Researcher: The target is thioredoxin from Paenibacillaceae, possibly one domain of it: MLQEWKKEENDFVALYFYTPLCGTCKVGERMLEVVQVALPEVKIYKVNINLHVEWAHEWKIESVPCLVVVKGGKVVEKRYAMQSVGHLYELLKEKLG

The starting design is a minibinder of 84 residues: GLSEEQREYLRKLNGENEEDRIRERKETIRQMPRWMEDMVEFGERIKDPELREAVLARVRIVIAEMREIKPEQIAEIRAWLAQQ

Predicted structure:
């Protein structure tokens, strides 16, 4: 299972925004669990948007699920369509650089 | 304290429309076989044998968990909401 984000300082992190009642969010979470094993160097966390409203609002997250990639303290990717494990893997590997 | 703007924002994100939640769940279940197939394919294409086995082991766990999401869970939610 993905860990809840604890606002730890990370140079590169992927944040998966969700709500408890979102059915499609559970599927995306499962996909990212697979990606996490394939890409252990990337920290992937889930974020209950109800508990992090200030960040969600500041980053203009308009729906869930939403994957946000933060690099060097800046948002470098904001993605609403999870598509596939392969797609997510390539996205995170590309942004990792 | 949340502002009124933040409260309205959260209402929209939490999906207070029950019919939209049911529709999303139904679409998720319909698409699940494709997503499961894609996960297996992804794992099988990994060249490093140790990493491939670790990923495929996780894929098998995830697929088992996703198969527990059944159409009757949608019907159960609808029945519960109809009684409210």
């Amino acid at each position: 299972m993905l860990q809840e984000w604890k606002k730890e300082e990370n140079d590169f992190v992927a944040l998966y925004f969700y709500t408890p009642l979102c059915g499609t969010c559970k599927v995306g979470e499962r996909m990212l669990e697979v990606v996490q094993v394939a890409l252990p160097e990337v920290k992937i966390y889930k974020v209950n948007i109800n508990l992090h409203v200030e960040w969600a609002h500041e980053w203009k997250i308009e729906s869930v699920p939403c994957l946000v990639v933060v690099k060097g303290g800046k948002v470098v990717e904001k993605r609403y369509a999870m598509q596939s494990v392969g797609h997510l893997y390539e996205l995170l590997k590309e942004k990792l650089g | 304290g949340l502002s009124e703007e933040q409260r309205e924002y959260l209402r929209k994100l939490n999906g207070e429309n029950e019919e939209d939640r049911i529709r999303e769940r139904k679409e998720t279940i319909r698409q699940m076989p494709r997503w499961m197939e894609d996960m297996v394919e992804f794992g099988e294409r990994i060249k490093d044998p140790e990493l491939r086995e670790a990923v495929l082991a996780r894929v098998r766990i995830v697929i088992a968990e996703m198969r527990e999401i059944k159409p009757e869970q949608i019907a159960e939610i609808r029945a519960w909401l109809a009684q409210q």

Where do they meet?

Modeller: Binder helix 1 lies against target Ile49, Val53, Ala56, His57 and Ile61. Helices 2 and 3 cover a largely hydrophobic surface formed by target Val27, Met31, Val34, Val37, Ala38, Val85 and Tyr89, with Arg30 and Glu33 alongside. Every structure and outcome here is computed, and none is measured. Each step swaps binder residues and is compared with the baseline, the best design so far.

Researcher: Is Trp35→Arg + Asp38→Glu a predicted upgrade?

Modeller: Yes, an upgrade, and both swaps enter the baseline. In helix 2, Arg35 keeps the tryptophan's contact with target Val27 and its hydrogen bond to the Gln83 backbone, but loses Met31. Glu38 meets target Ser84 as the aspartate does. These contacts don't explain the gain, and neither swap can take the credit alone.

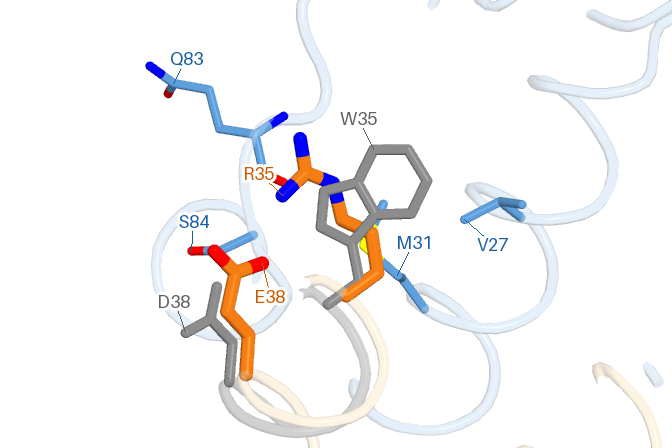
Trp35→Arg + Asp38→Glu near target Val27, Met31, Gln83 and Ser84, with old side chains gray, new ones orange and target residues blue. In every panel, a dashed line is a polar contact in that particular model; only those that persist from model to model count as bonds in the text.

Researcher: Does Glu53→Ala strengthen or weaken the modelled complex?

Modeller: It does neither, so the baseline stays. This helix 3 position has no steady contact with the target as either residue, which probably makes its charge unimportant to the interface.

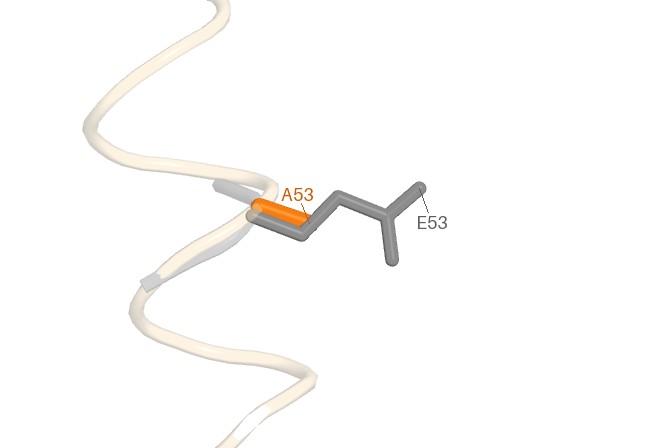
Glu53→Ala, with no target residue close enough to draw.

Researcher: Is Phe42→Ile + Arg58→Glu expected to improve on the baseline?

Modeller: No, it is a large setback, with no reliable binding pose predicted. In the baseline, Phe42 of helix 2 nestles among target Val34, Ala38, Val85, Gly86 and Tyr89, while Arg58 of helix 3 lies along Val34 and Val37. Isoleucine may fail to fill the ring's space, and glutamate brings negative charge near target Glu33. Either or both could be responsible.

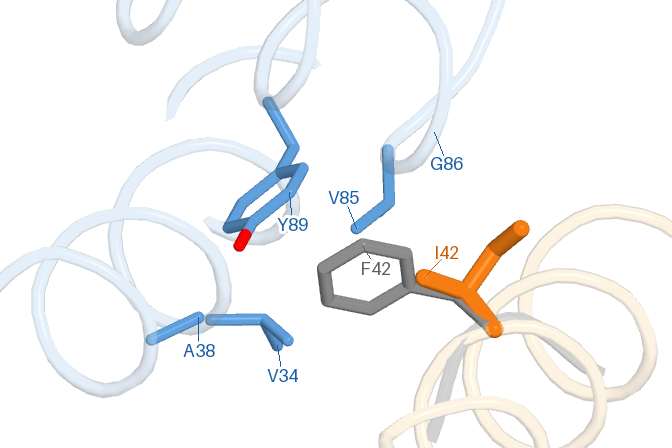
Phe42→Ile among target Val34, Ala38, Val85, Gly86 and Tyr89.

Researcher: Is Met39→Trp + Val55→Leu an upgrade in the predictions?

Modeller: No, a severe downgrade, again without a dependable pose. Baseline Met39, in helix 2, fits against target Arg30, Met31 and Val85, and Val55, in helix 3, against Val37 and Ala38. Both swaps add bulk where the surfaces already meet, so crowding is a plausible cause.

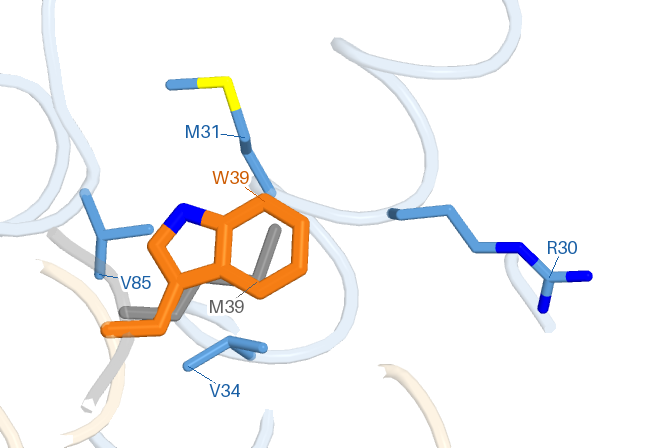
Met39→Trp beside target Arg30, Met31, Val34 and Val85.

Researcher: Does Gln6→Glu make the predicted complex stronger or weaker?

Modeller: Neither. Both residues rest against target Val53 from helix 1. They are nearly the same shape, and the added charge seems to be tolerated.

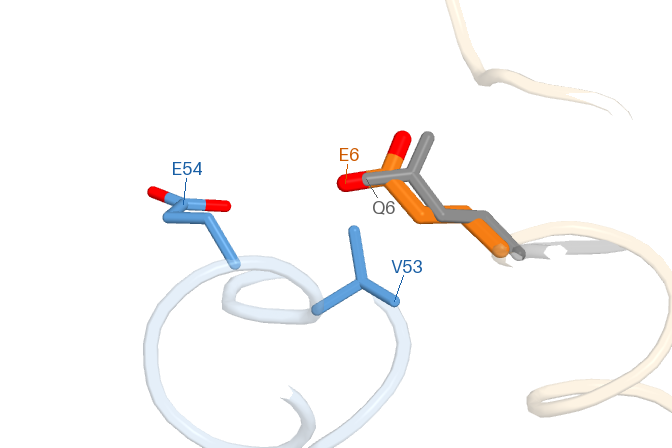
Gln6→Glu near target Val53 and Glu54.

Researcher: Is Met39→Trp on its own a predicted improvement?

Modeller: No, a step backward. Tryptophan keeps target Met31 and Val85 but loses Arg30. Nearby, binder Val62 loses target Val34, and binder Arg58 picks up Glu33. A rigid ring probably fits here less well than flexible methionine. The setback is smaller than with Leu55 included, suggesting that leucine adds to the damage in that pair.

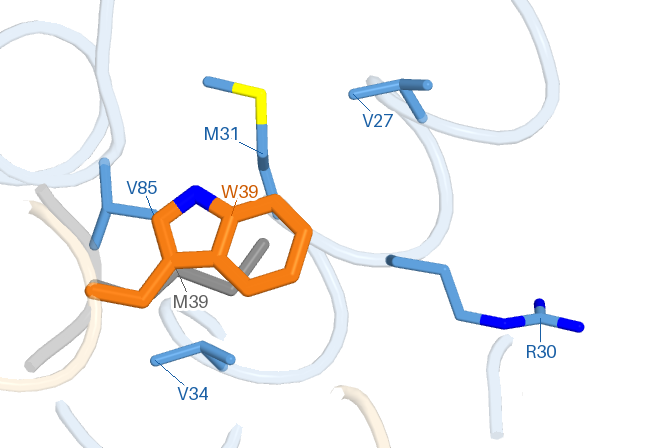
Met39→Trp with target Val27, Arg30, Met31, Val34 and Val85.

Researcher: Does Glu38→Lys come out as an upgrade?

Modeller: No, a predicted downgrade. Lysine still touches target Ser84, while binder Asn14 loses its contact with target Thr19. The reversed charge may be unfavorable, but no charged partner appears among this position's contacts, so the cause is uncertain.

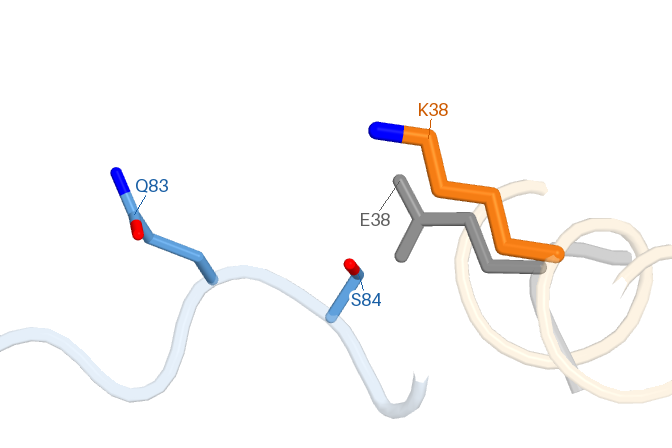
Glu38→Lys beside target Gln83 and Ser84.

Researcher: Is Tyr9→Met expected to strengthen or weaken the complex?

Modeller: Neither, despite what it gives up. Tyr9, in helix 1, touches target Val53, Ala56, His57 and Ile61 and hydrogen-bonds to the backbone of Ala56 and Ile61. Methionine has no hydroxyl and retains only nonpolar contact with Ala56 and His57. Those hydrogen bonds appear dispensable, perhaps because water can replace them.

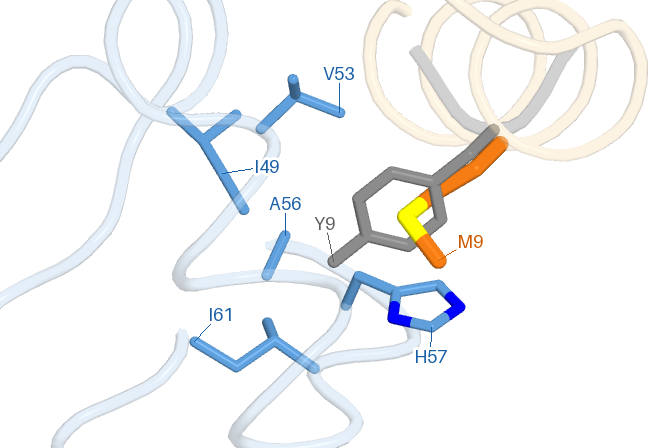
Tyr9→Met near target Ile49, Val53, Ala56, His57 and Ile61.

Researcher: Does Leu10→Phe + Val55→Ile improve on the baseline?

Modeller: No, they are predicted to be roughly equal, so neither swap is kept. In helix 1, Phe10 extends the leucine's contact with target Val53 to Ile49 and Asn50, and binder Leu2 gains Val53. However, binder Gln6 loses Val53, and Tyr9 loses its His57 contact and its bond to Ala56. Ile55 meets target Val37 and Ala38 as valine does. The gains and losses may cancel.

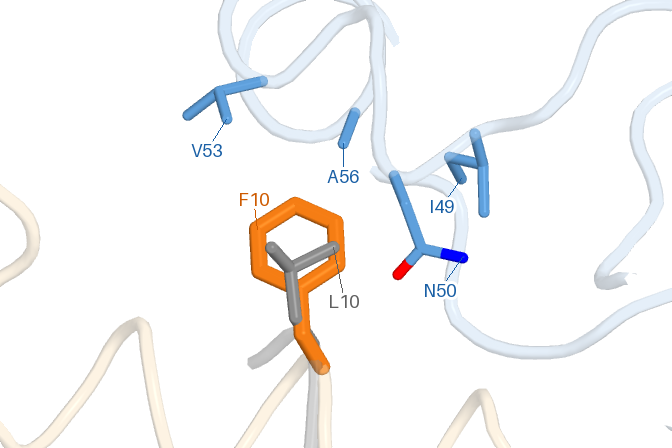
Leu10→Phe near target Ile49, Asn50, Val53 and Ala56.

Researcher: Is Glu5→Leu a predicted upgrade?

Modeller: No, more of a sidegrade. Glu5, early in helix 1, hydrogen-bonds to target His57, whereas leucine makes no lasting contact. A bond at the rim competes with water and probably contributes little.

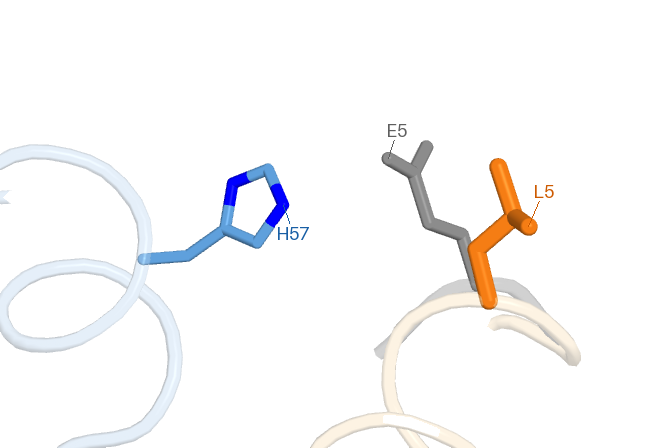
Glu5→Leu beside target His57.

Researcher: Does Val62→Ala strengthen or weaken the modelled complex?

Modeller: It strengthens it, and Ala62 joins the baseline. Valine at this helix 3 position touches target Arg30 and Val34, while alanine keeps only Arg30. Binder Thr28 gains target Gly23, although binder Arg25 and Arg58 approach the like charges of target Lys26 and Arg30. The contacts give no clear reason for the gain. Alanine favors a helix more than valine does, and its small size may let the surfaces settle together.

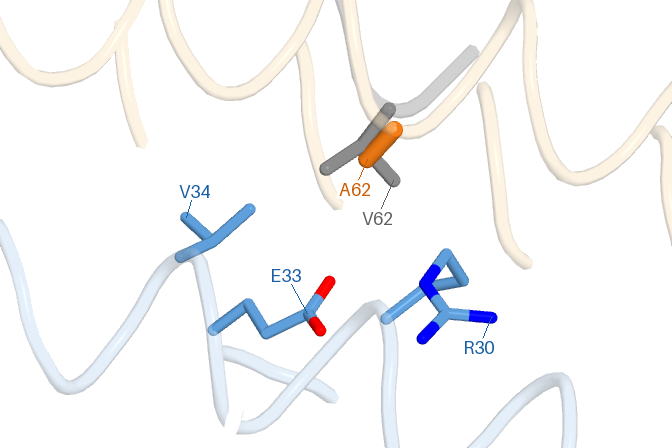
Val62→Ala near target Arg30, Glu33 and Val34.

Researcher: Is Pro71→Ala expected to be an improvement?

Modeller: Yes, an improvement, and it is carried forward. Neither residue touches the target steadily, so the effect is presumably indirect. Proline lacks a backbone amide hydrogen, and alanine may allow a more regular helix 3. Elsewhere, binder Arg35 regains target Met31 and binder Arg25 moves away from target Lys26, while binder Thr28 loses its Gly23 contact and its bond to the Thr24 backbone.

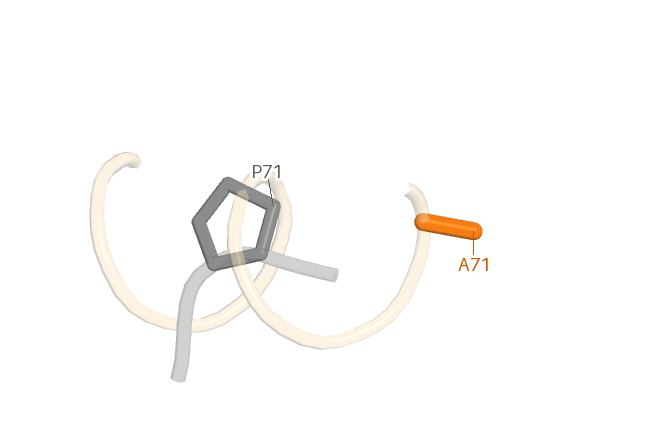
Pro71→Ala, with the old binder laid onto the new pose and no target residue near enough to draw.

Researcher: Is Leu13→Gln an upgrade?

Modeller: No, a predicted sidegrade. Leu13, in helix 1, lies against target Ile49, Glu62 and Ser63. Glutamine keeps Ile49 and hydrogen-bonds to the backbone of target Glu62 and Val64, while binder Tyr9 loses its bonds to Ala56 and His57. With both a hydrophobic side chain and accessible backbone on offer, this spot seems to accept either chemistry.

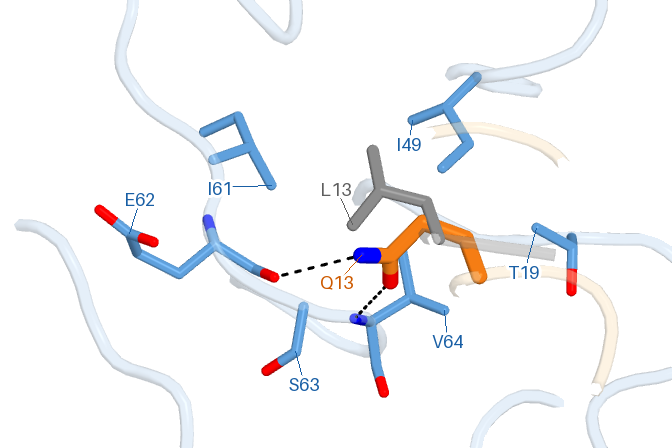
Leu13→Gln among target Thr19, Ile49, Ile61, Glu62, Ser63 and Val64.

Researcher: Does Glu24→Ser + Val55→Thr strengthen or weaken the predicted complex?

Modeller: It does neither. Glu24, in helix 2, hydrogen-bonds to target Gly23 and Thr24, and the shorter serine loses that hold. Thr55 only grazes target Val34, Val37 and Ala38. Neighbors may compensate, as binder Thr28 gains target Gly23 and a bond to the Thr24 backbone, and binder Leu51 reaches target Ala38.

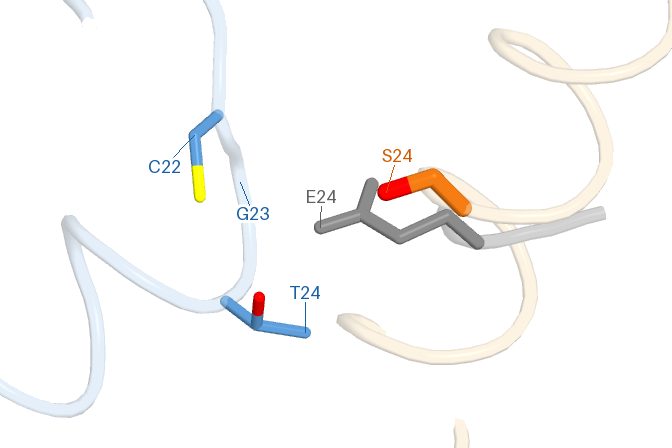
Glu24→Ser near target Cys22, Gly23 and Thr24.

Researcher: Is Ala54→Met + Glu65→Val a predicted improvement?

Modeller: No, roughly equal. Both sit in helix 3. Met54 makes fuller contact with target Val37, which alanine only brushes. Val65 still touches target Arg30 but gives up both the salt bridge to it and the repulsion from Glu33. Binder Arg58 likewise loses a salt bridge with target Glu33 and a repulsion from Arg30. With opposite charges side by side on the target, these effects may offset each other.

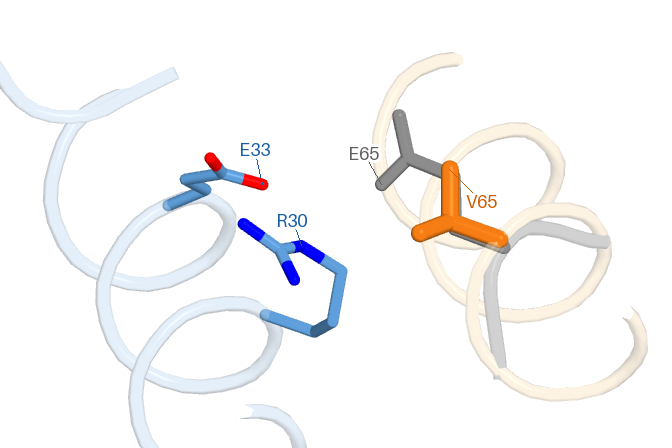
Glu65→Val beside target Arg30 and Glu33.

Researcher: Is going back with Arg35→Trp an upgrade?

Modeller: No, a sidegrade in the predictions, so arginine stays. Both residues touch target Met31 and hydrogen-bond to the Gln83 backbone. Tryptophan adds target Val27, but binder Met32 loses that contact. A long side chain with a hydrogen-bond donor seems sufficient here.

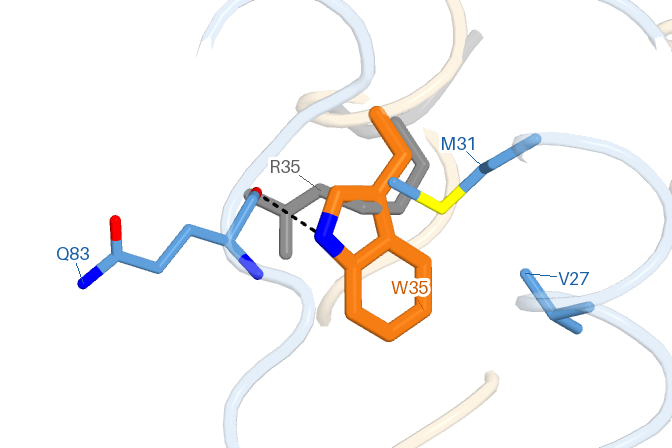
Arg35→Trp near target Val27, Met31 and Gln83.

Researcher: Does the other reversal, Glu38→Asp, strengthen or weaken the modelled complex?

Modeller: Neither, and glutamate stays. Both acids touch target Ser84, though with aspartate binder Met32 loses target Val27. Given the lysine result, charge may matter more than length. Neither single reversal has a clear cost in this baseline, so the first step's gain remains unassigned.

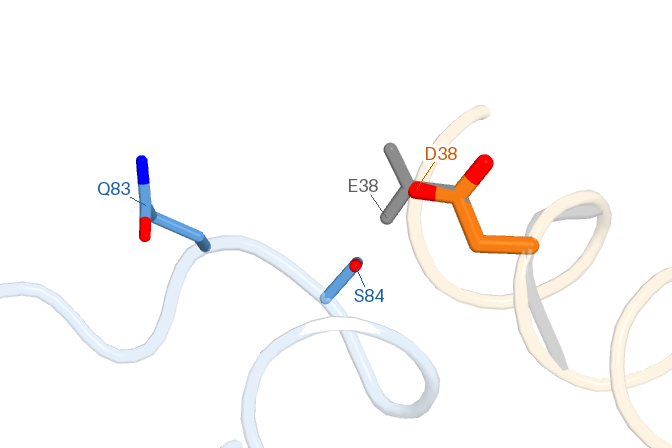
Glu38→Asp beside target Gln83 and Ser84.

Researcher: Is Leu10→Ile + Ile69→Gln expected to improve on the baseline?

Modeller: No, they come out about level. Ile10 adds target Asn50 to the leucine's Ile49 and Val53. In helix 3, Gln69 keeps the isoleucine's contact with target Lys26 and hydrogen-bonds to the Gly23 backbone. Losses elsewhere may balance this, including binder Gln6 with target Val53 and binder Leu13 with target Glu62.

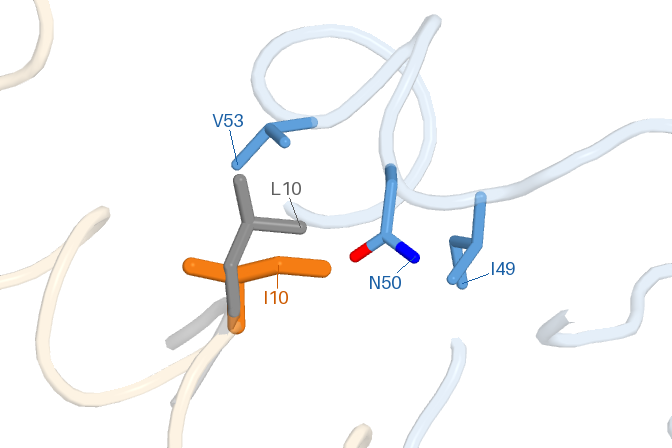
Leu10→Ile near target Ile49, Asn50 and Val53.

Researcher: Is Gln6→Ser a predicted upgrade?

Modeller: No, another sidegrade. Serine still touches target Val53. Farther off, binder Glu72 gains a salt bridge with target Lys26, while binder Arg25 loses its bond to the target Leu21 backbone. Together with the glutamate result, this suggests position 6 is undemanding.

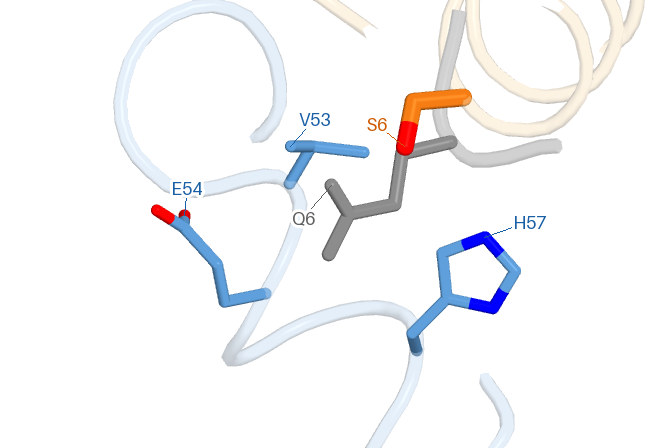
Gln6→Ser near target Val53, Glu54 and His57.

Researcher: Which design is best overall?

Modeller: The one carrying Trp35→Arg + Asp38→Glu + Val62→Ala + Pro71→Ala. It is predicted to be far better than the start, with a confidently modelled interface.

Its sequence is: GLSEEQREYLRKLNGENEEDRIRERKETIRQMPRRMEEMVEFGERIKDPELREAVLARVRIAIAEMREIKAEQIAEIRAWLAQQ

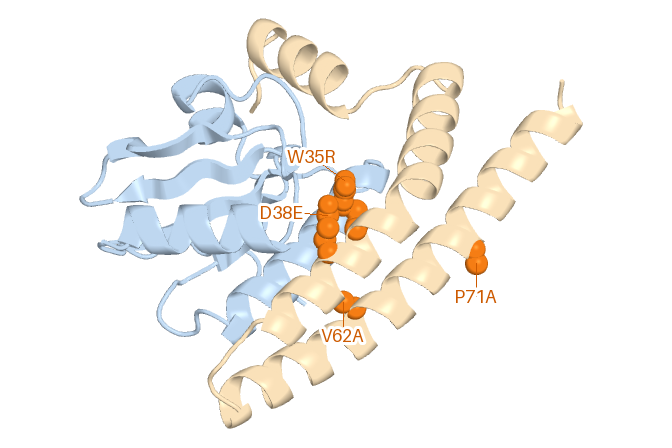
The final complex, with the target pale blue, the binder pale orange and side chains that differ from the start as orange spheres.

Researcher: What does this target want from a binder?

Modeller: The predictions favor a closely fitted hydrophobic center over target Met31, Val34, Val37, Ala38, Val85 and Tyr89. The binder supplies it with aromatic Phe42, flexible Met39, compact Val55 and Val59, and the long side chain of Arg58, which also pairs with target Glu33. Beside that center, they favor a long hydrogen-bond donor at binder position 35 for the target Gln83 backbone, an acid at 38, and alanine at 62 and 71.

Helix 1 covers target Ile49, Val53 and their neighbors mainly through Tyr9, Leu10 and Leu13. It tolerates varied side chains, but extra contacts there bring no predicted gain.

The predictions argue against tryptophan at binder position 39, especially with leucine at 55, against lysine at 38, and against combining isoleucine at 42 with glutamate at 58.